Scientist: The target is a secretion system C-terminal sorting domain-containing protein from the Bacteroidota/Chlorobiota group: MELTIPFAVEGSPQKCVIELRDLSSRPIHRVFQGICQPGVHTIQFNLRTLPQPLDAGIYLLSVEIGQQQETRLVQYMP

The starting binder is a nanobody: QVQLVESGGGLVQAEGSLRLSCLVSGDIGSYYLLGWYRQAPGKQREFVARIVSTGITGYADSVRGRFTISKDNSKKTLYLQMGSLQPEDTAVYYCRLEEWPPYWGQGTQVTVSS

Folding the sequences together gives this model.
């Protein structure tokens, strides 16, 4: 399963952290970490490339940009 | 426009119980994620519990077994039943709808005395 993760950075360059978590907010995998320039970005990530396979279910994608954080639902069906 | 309004906070003795409510107004659709977060003085806001529209729940390890999240769809209300309260549970508790951008309530103060 391939995730397409759009996000926008406004103003100046910001530290961006994208992390997959379970419903208890426990980290599973750091999808991306880096400094992102202002503008619209898209990160592609294939859940089947994880070193430990995921069970089918609902997971969370944590998107942190600078000091802003959002959480997105991910349904995984292997 | 979505609005979230918390209520039910107050002062309670250690080992006591308290039930928080979050009234959800507006259209949030049929597939959503609602949750409770808290912020103690001088600390960052932290996750407490969440519930998917389907009823599946998740809890922070610090509250698992003591707190129960639930919802009443007919009343459009999210609940947090807090049991076995300890002074370290003292915080402002916030209701949050996970959306882009997320919606937050105003918060309700919970104070647990020893």

Where do they meet?

Colleague: At target strand residues I58, L60, Q69, E70, T71 and L73, and the loop from D22 to R26. The nanobody's CDR1 and CDR3 loops lie against the strands, while CDR2 and the framework mainly engage the target loop. Numbering is sequential along each chain, not an antibody scheme. Every structure and effect on binding here is computed, not measured.

Scientist: Binder E98, in CDR3, rests against target T71. Is E98R likely to strengthen binding?

Colleague: No, it is predicted to weaken it greatly. The mutant has no reliable placement on the target, which suggests this spot cannot accept a longer, positive side chain in place of an acid.

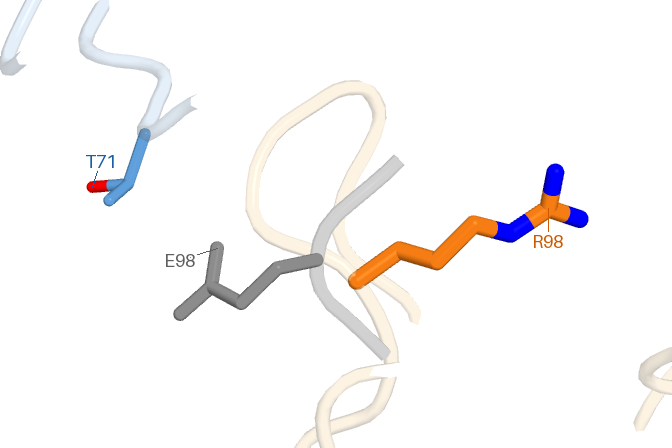
Binder E98R beside target T71, with the old side chain gray, the new one orange and the target blue. Throughout, dashed lines are the polar contacts of just the one model drawn; some don't hold up in repeat predictions, and the text doesn't count them.

Scientist: Its neighbour E99 has no steady contact. Is it true that E99R would leave binding unaffected?

Colleague: Yes, predicted binding is essentially unaffected. The arginine only grazes target T71, perhaps too lightly to matter. The parent sequence stays.

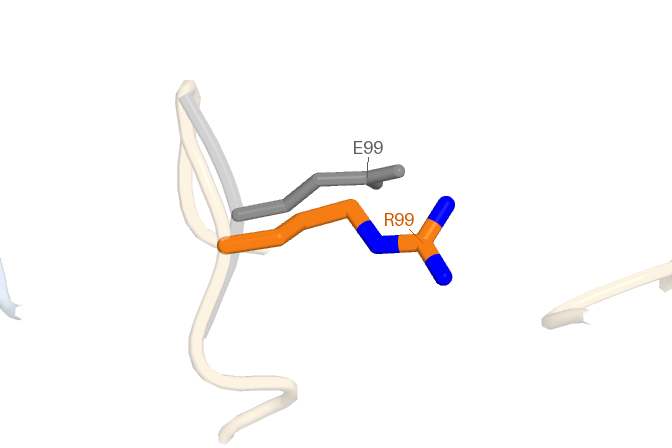
Binder E99R, with no target residue close enough to be drawn.

Scientist: Binder Y59, in CDR2, hydrogen-bonds through its backbone to target S24. Should I expect Y59N to leave binding intact, or change it?

Colleague: Expect a change for the better, and this mutant becomes the parent sequence. The backbone bond persists. Elsewhere, binder Y32 replaces Y31 against target L73, binder L33 meets target T71, and binder E98 forms a backbone-to-backbone hydrogen bond with T71, while binder I56 leaves target L23. The gain may come from this resettling.

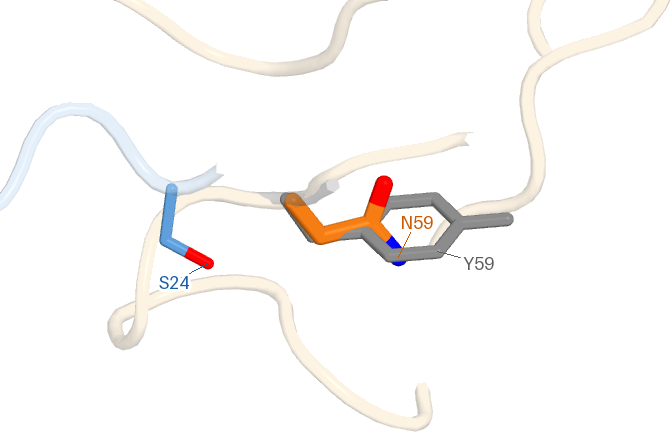
Binder Y59N beside target S24.

Scientist: Binder W100, in CDR3, lies against target E70. Is W100S likely to strengthen binding?

Colleague: Yes, that is the prediction, and it joins Y59N in the parent sequence. Serine hydrogen-bonds to E70, although binder Y32 loses target L73. A small hydroxyl plausibly suits a charged glutamate better than a large aromatic ring does.

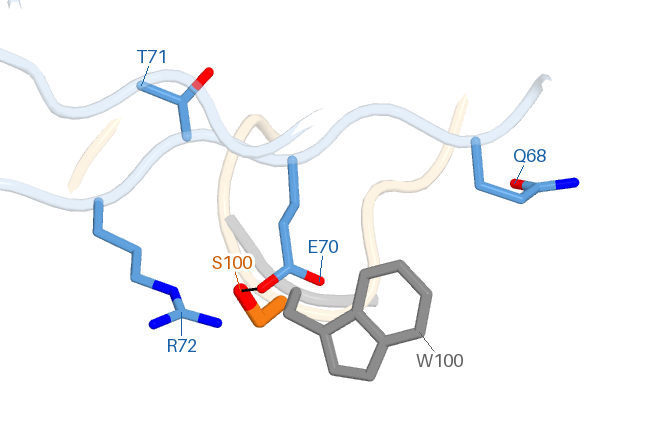
Binder W100S with target Q68, E70, T71 and R72.

Scientist: Binder R96, in CDR3, hydrogen-bonds to both the backbone and side chain of target Q69. Would R96G leave binding unaffected?

Colleague: No, predicted binding drops. Glycine makes no lasting contact, and losing both bonds is the likely cost.

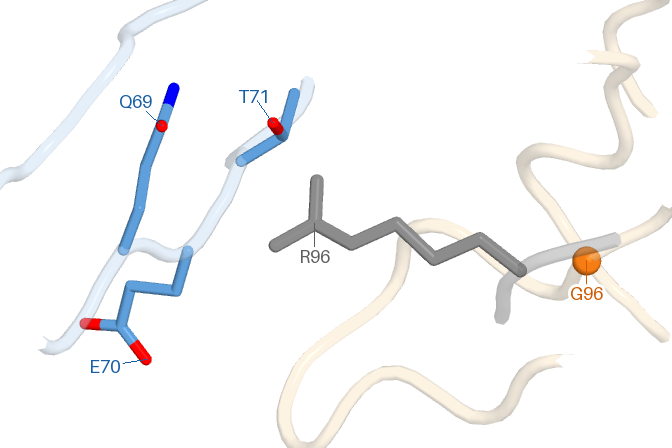
Binder R96G with target Q69, E70 and T71.

Scientist: Binder V52, in CDR2, sits against target L23. Does V52T leave binding intact, or change it?

Colleague: It changes modelled binding for the worse. Threonine loses that contact and just brushes target I58, though binder Y31 and E98 settle against target L73 and T71, respectively. Threonine is about valine's size, so its hydroxyl probably suits this hydrophobic patch poorly.

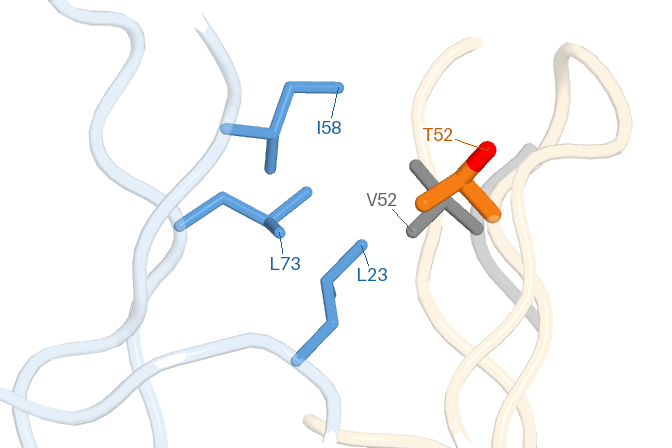
Binder V52T with target L23, I58 and L73.

Scientist: Binder S100 now hydrogen-bonds to target E70. Is S100F likely to strengthen binding?

Colleague: No, it is expected to weaken it. Phenylalanine leans on E70 but has no hydroxyl to donate a bond, and the packing apparently does not compensate.

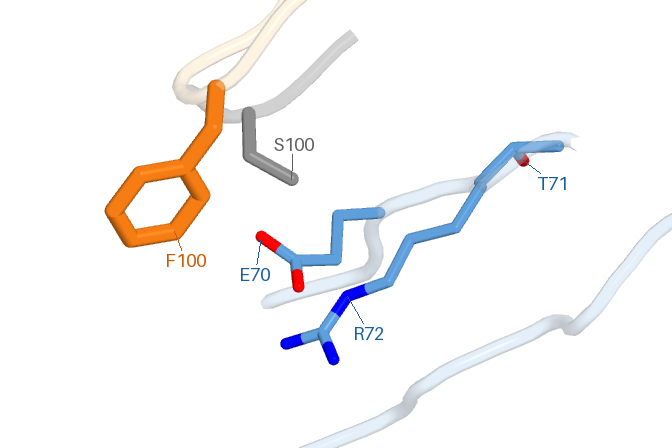
Binder S100F with target E70, T71 and R72.

Scientist: Would S100L, replacing that same partner of target E70, leave binding unaffected?

Colleague: No, computed binding falls. Leucine also touches E70 without bonding. Tryptophan, phenylalanine and leucine all trail serine, suggesting a preference for something small and polar.

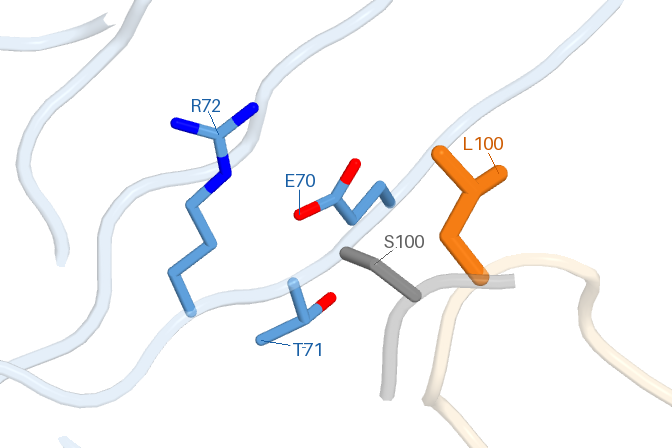
Binder S100L with target E70, T71 and R72.

Scientist: In this parent sequence, binder E98 only skims target T71. Should I expect E98K to preserve binding, or change it?

Colleague: Expect a large change for the worse. No dependable bound arrangement emerges. Lysine reverses the charge as arginine does, so the acid may matter more than its light contact implies.

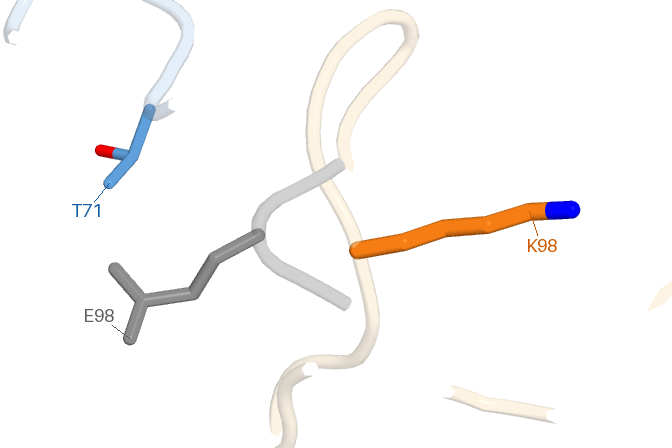
Binder E98K beside target T71.

Scientist: Binder R50, in CDR2, hydrogen-bonds to the target's L23 backbone and S25, and lies against its L60. Is R50N likely to strengthen binding?

Colleague: No, predicted binding is far weaker, and the nanobody's position becomes uncertain. Asparagine can form hydrogen bonds, but is probably too short to bridge the target's loop and strand.

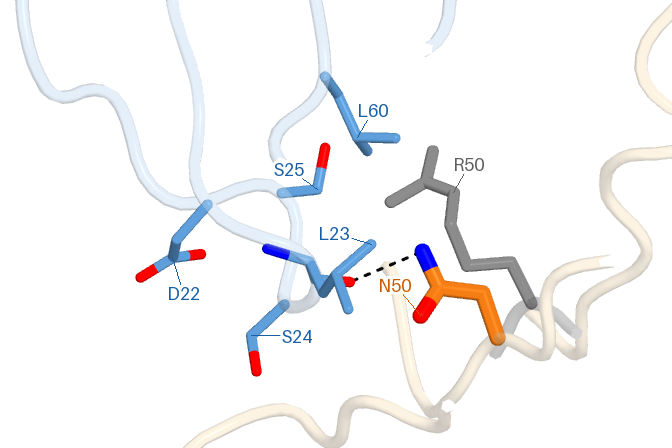
Binder R50N with target D22, L23, S24, S25 and L60.

Scientist: Binder L33, in CDR1, nestles against target L73. Is it true that L33Y would leave binding unaffected?

Colleague: No, modelled binding drops sharply, with no convincing complex. Tyrosine may be too bulky, or too polar at its tip, for the place where two leucines meet.

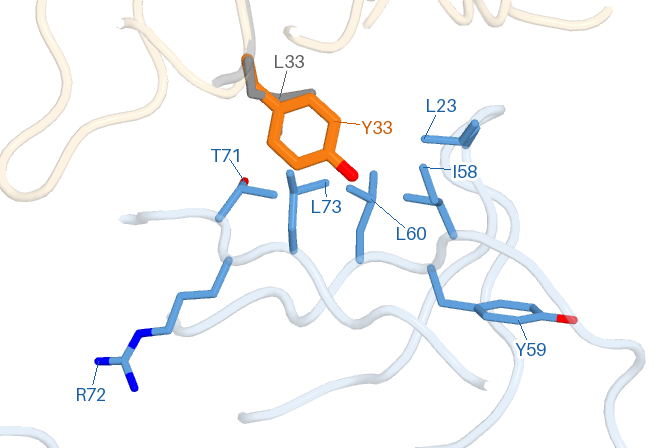
Binder L33Y laid onto the parent's pose, with target residues including I58, L60, T71 and L73.

Scientist: Back at binder R50, which spans target L23, S25 and L60, does R50L leave binding intact, or change it?

Colleague: It changes predicted binding greatly for the worse, again without a trustworthy placement. Leucine offers packing but no side-chain hydrogen bonds. Together with asparagine, it suggests that both arginine's reach and its polar tip are needed.

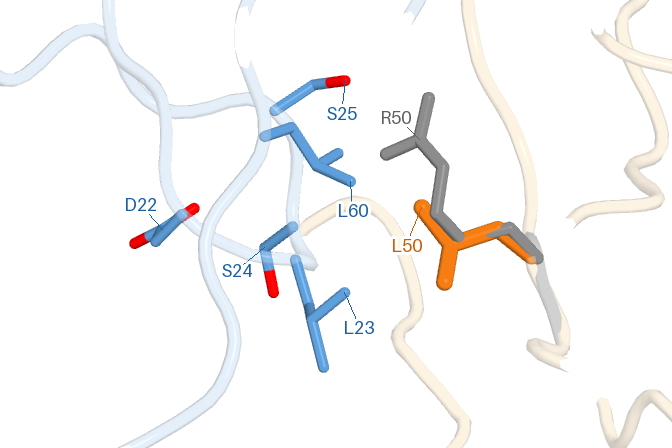
Binder R50L laid onto the parent's pose, with target D22 through S25 and L60.

Scientist: Is R96H, replacing the binder arginine that bonds to target Q69, likely to strengthen binding?

Colleague: No, it is predicted to weaken it. Histidine finds no stable contact, probably for lack of reach. Binder E98 gains packing and a hydrogen bond to the backbone at target T71, apparently too little to compensate.

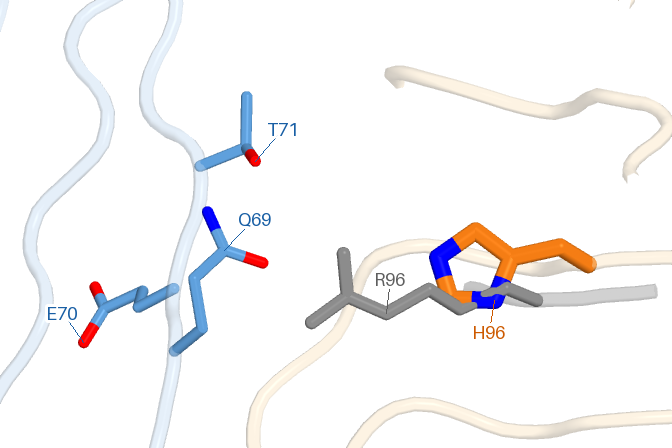
Binder R96H with target Q69, E70 and T71.

Scientist: Would R96Q, at that same contact with target Q69, leave binding unaffected?

Colleague: No, computed binding drops steeply. Glutamine also fails to hold the target, so arginine's long, bond-donating side chain seems important. The contacts don't explain why glutamine fares worse than glycine.

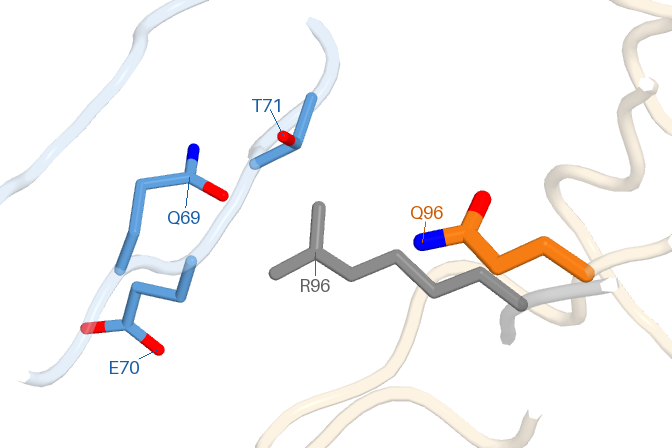
Binder R96Q with target Q69, E70 and T71.

Scientist: Binder N59 bonds through its backbone to target S24. Should I expect N59S to leave binding intact, or change it?

Colleague: Expect it to stay about intact. Serine keeps the bond, as befits a backbone contact, and either small polar residue seems acceptable. The parent sequence retains N59.

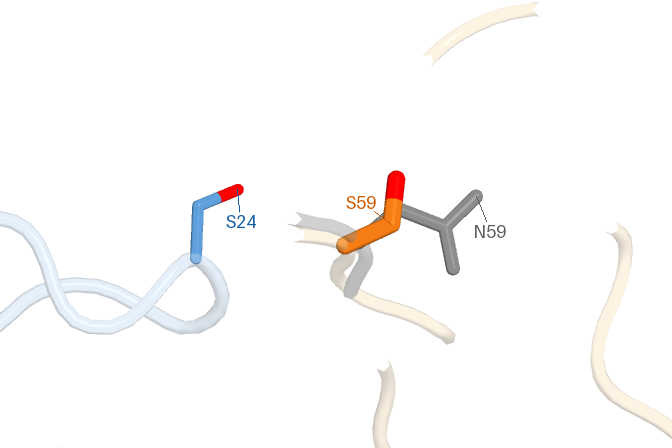
Binder N59S beside target S24.

Scientist: Is E98H, at the binder's light contact with target T71, likely to strengthen binding?

Colleague: No, predicted binding is much weaker, with no well-defined complex. Histidine is mostly neutral, so losing glutamate's charge or shape may be the problem it shares with arginine and lysine.

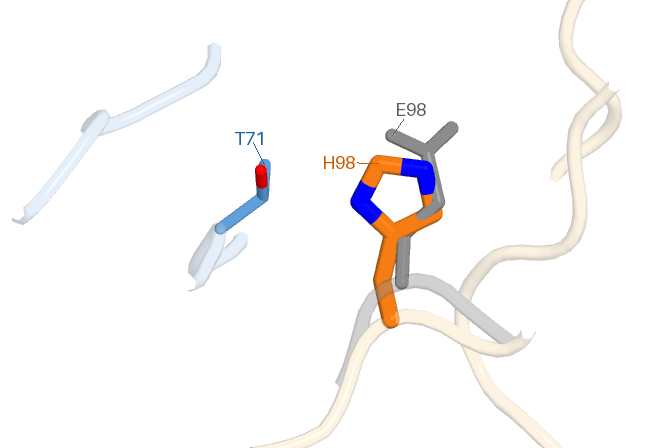
Binder E98H laid onto the parent's pose, beside target T71.

Scientist: Binder G58, in CDR2, just brushes target L23. Is it true that G58S would leave binding unaffected?

Colleague: No, modelled binding falls a long way. Yet serine presses against L23 and hydrogen-bonds to the backbone and side chain of target S24, so the contacts don't explain the loss. Glycine may allow a backbone shape or close approach that serine strains.

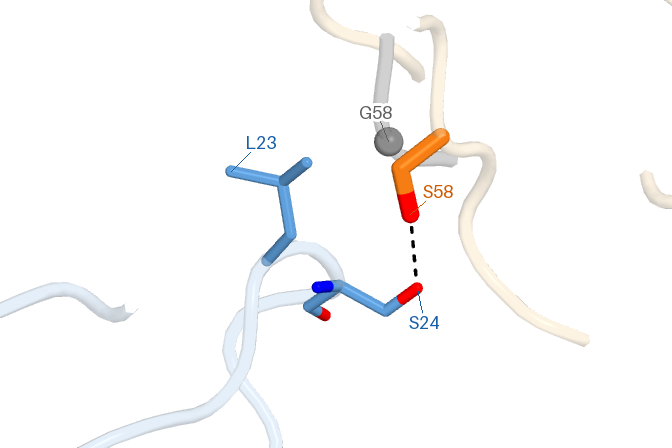
Binder G58S with target L23 and S24.

Scientist: Binder P102, in CDR3, lightly touches target Q69 and E70. Does P102A preserve binding, or change it?

Colleague: It changes predicted binding for the worse. Alanine grazes only Q69. Proline's rigid ring may help hold CDR3 in shape.

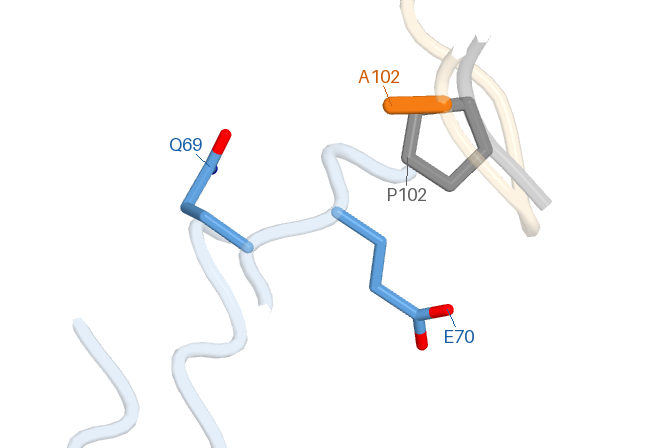
Binder P102A with target Q69 and E70.

Scientist: Binder E99 now skims target E70. On this parent sequence, is E99R likely to strengthen binding?

Colleague: Yes, it is predicted to, and the mutation is kept. Arginine still only skims E70, but binder Y31 gains packing against target L73, and binder E98 against target T71. Replacing a negative charge near E70 may help, though no salt bridge appears. The same mutation is neutral in the starting sequence, so its benefit seems to depend on Y59N, W100S or both.

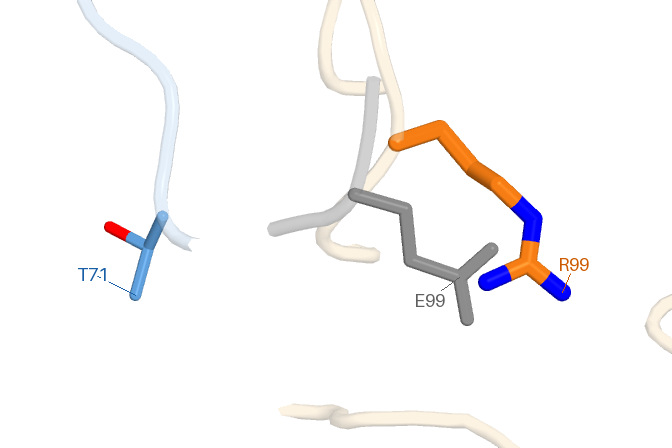
Binder E99R beside target T71.

Scientist: Which design is best overall?

Colleague: The one carrying Y59N, E99R and W100S, whose interface is confidently modelled and whose predicted binding far exceeds that of the start: QVQLVESGGGLVQAEGSLRLSCLVSGDIGSYYLLGWYRQAPGKQREFVARIVSTGITGNADSVRGRFTISKDNSKKTLYLQMGSLQPEDTAVYYCRLERSPPYWGQGTQVTVSS

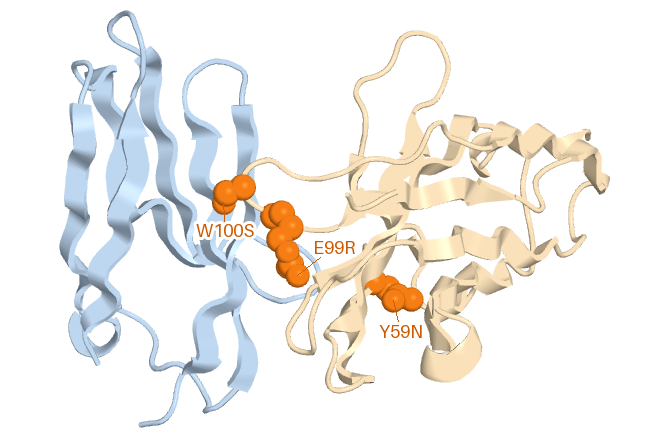
The final complex, with the target pale blue, the binder pale orange and the side chains of Y59N, E99R and W100S as orange spheres.

Scientist: What does this target want from a binder?

Colleague: The predictions favor two long arginines on the binder: R50 for target L23, S25 and L60, and R96 for target Q69. They favor compact hydrophobic side chains at binder L33 and V52, which together with Y31 cover target L73 and I58. The binder framework also holds the target loop, with F47 against S24 and S25, D61 salt-bridging R26, and R64 bonding to S24 despite R26's like charge nearby, though no mutant tests these.

In CDR3, they favor glutamate at 98 against target T71, a small hydrogen-bond donor at 100 for target E70, proline at 102 and, in this background, arginine at 99. In CDR2, they favor glycine at 58 and a small polar residue at 59. They argue against shortening binder R50 or R96, replacing E98, adding bulk at 33 or 58, making 52 polar, or putting a large hydrophobic side chain at 100.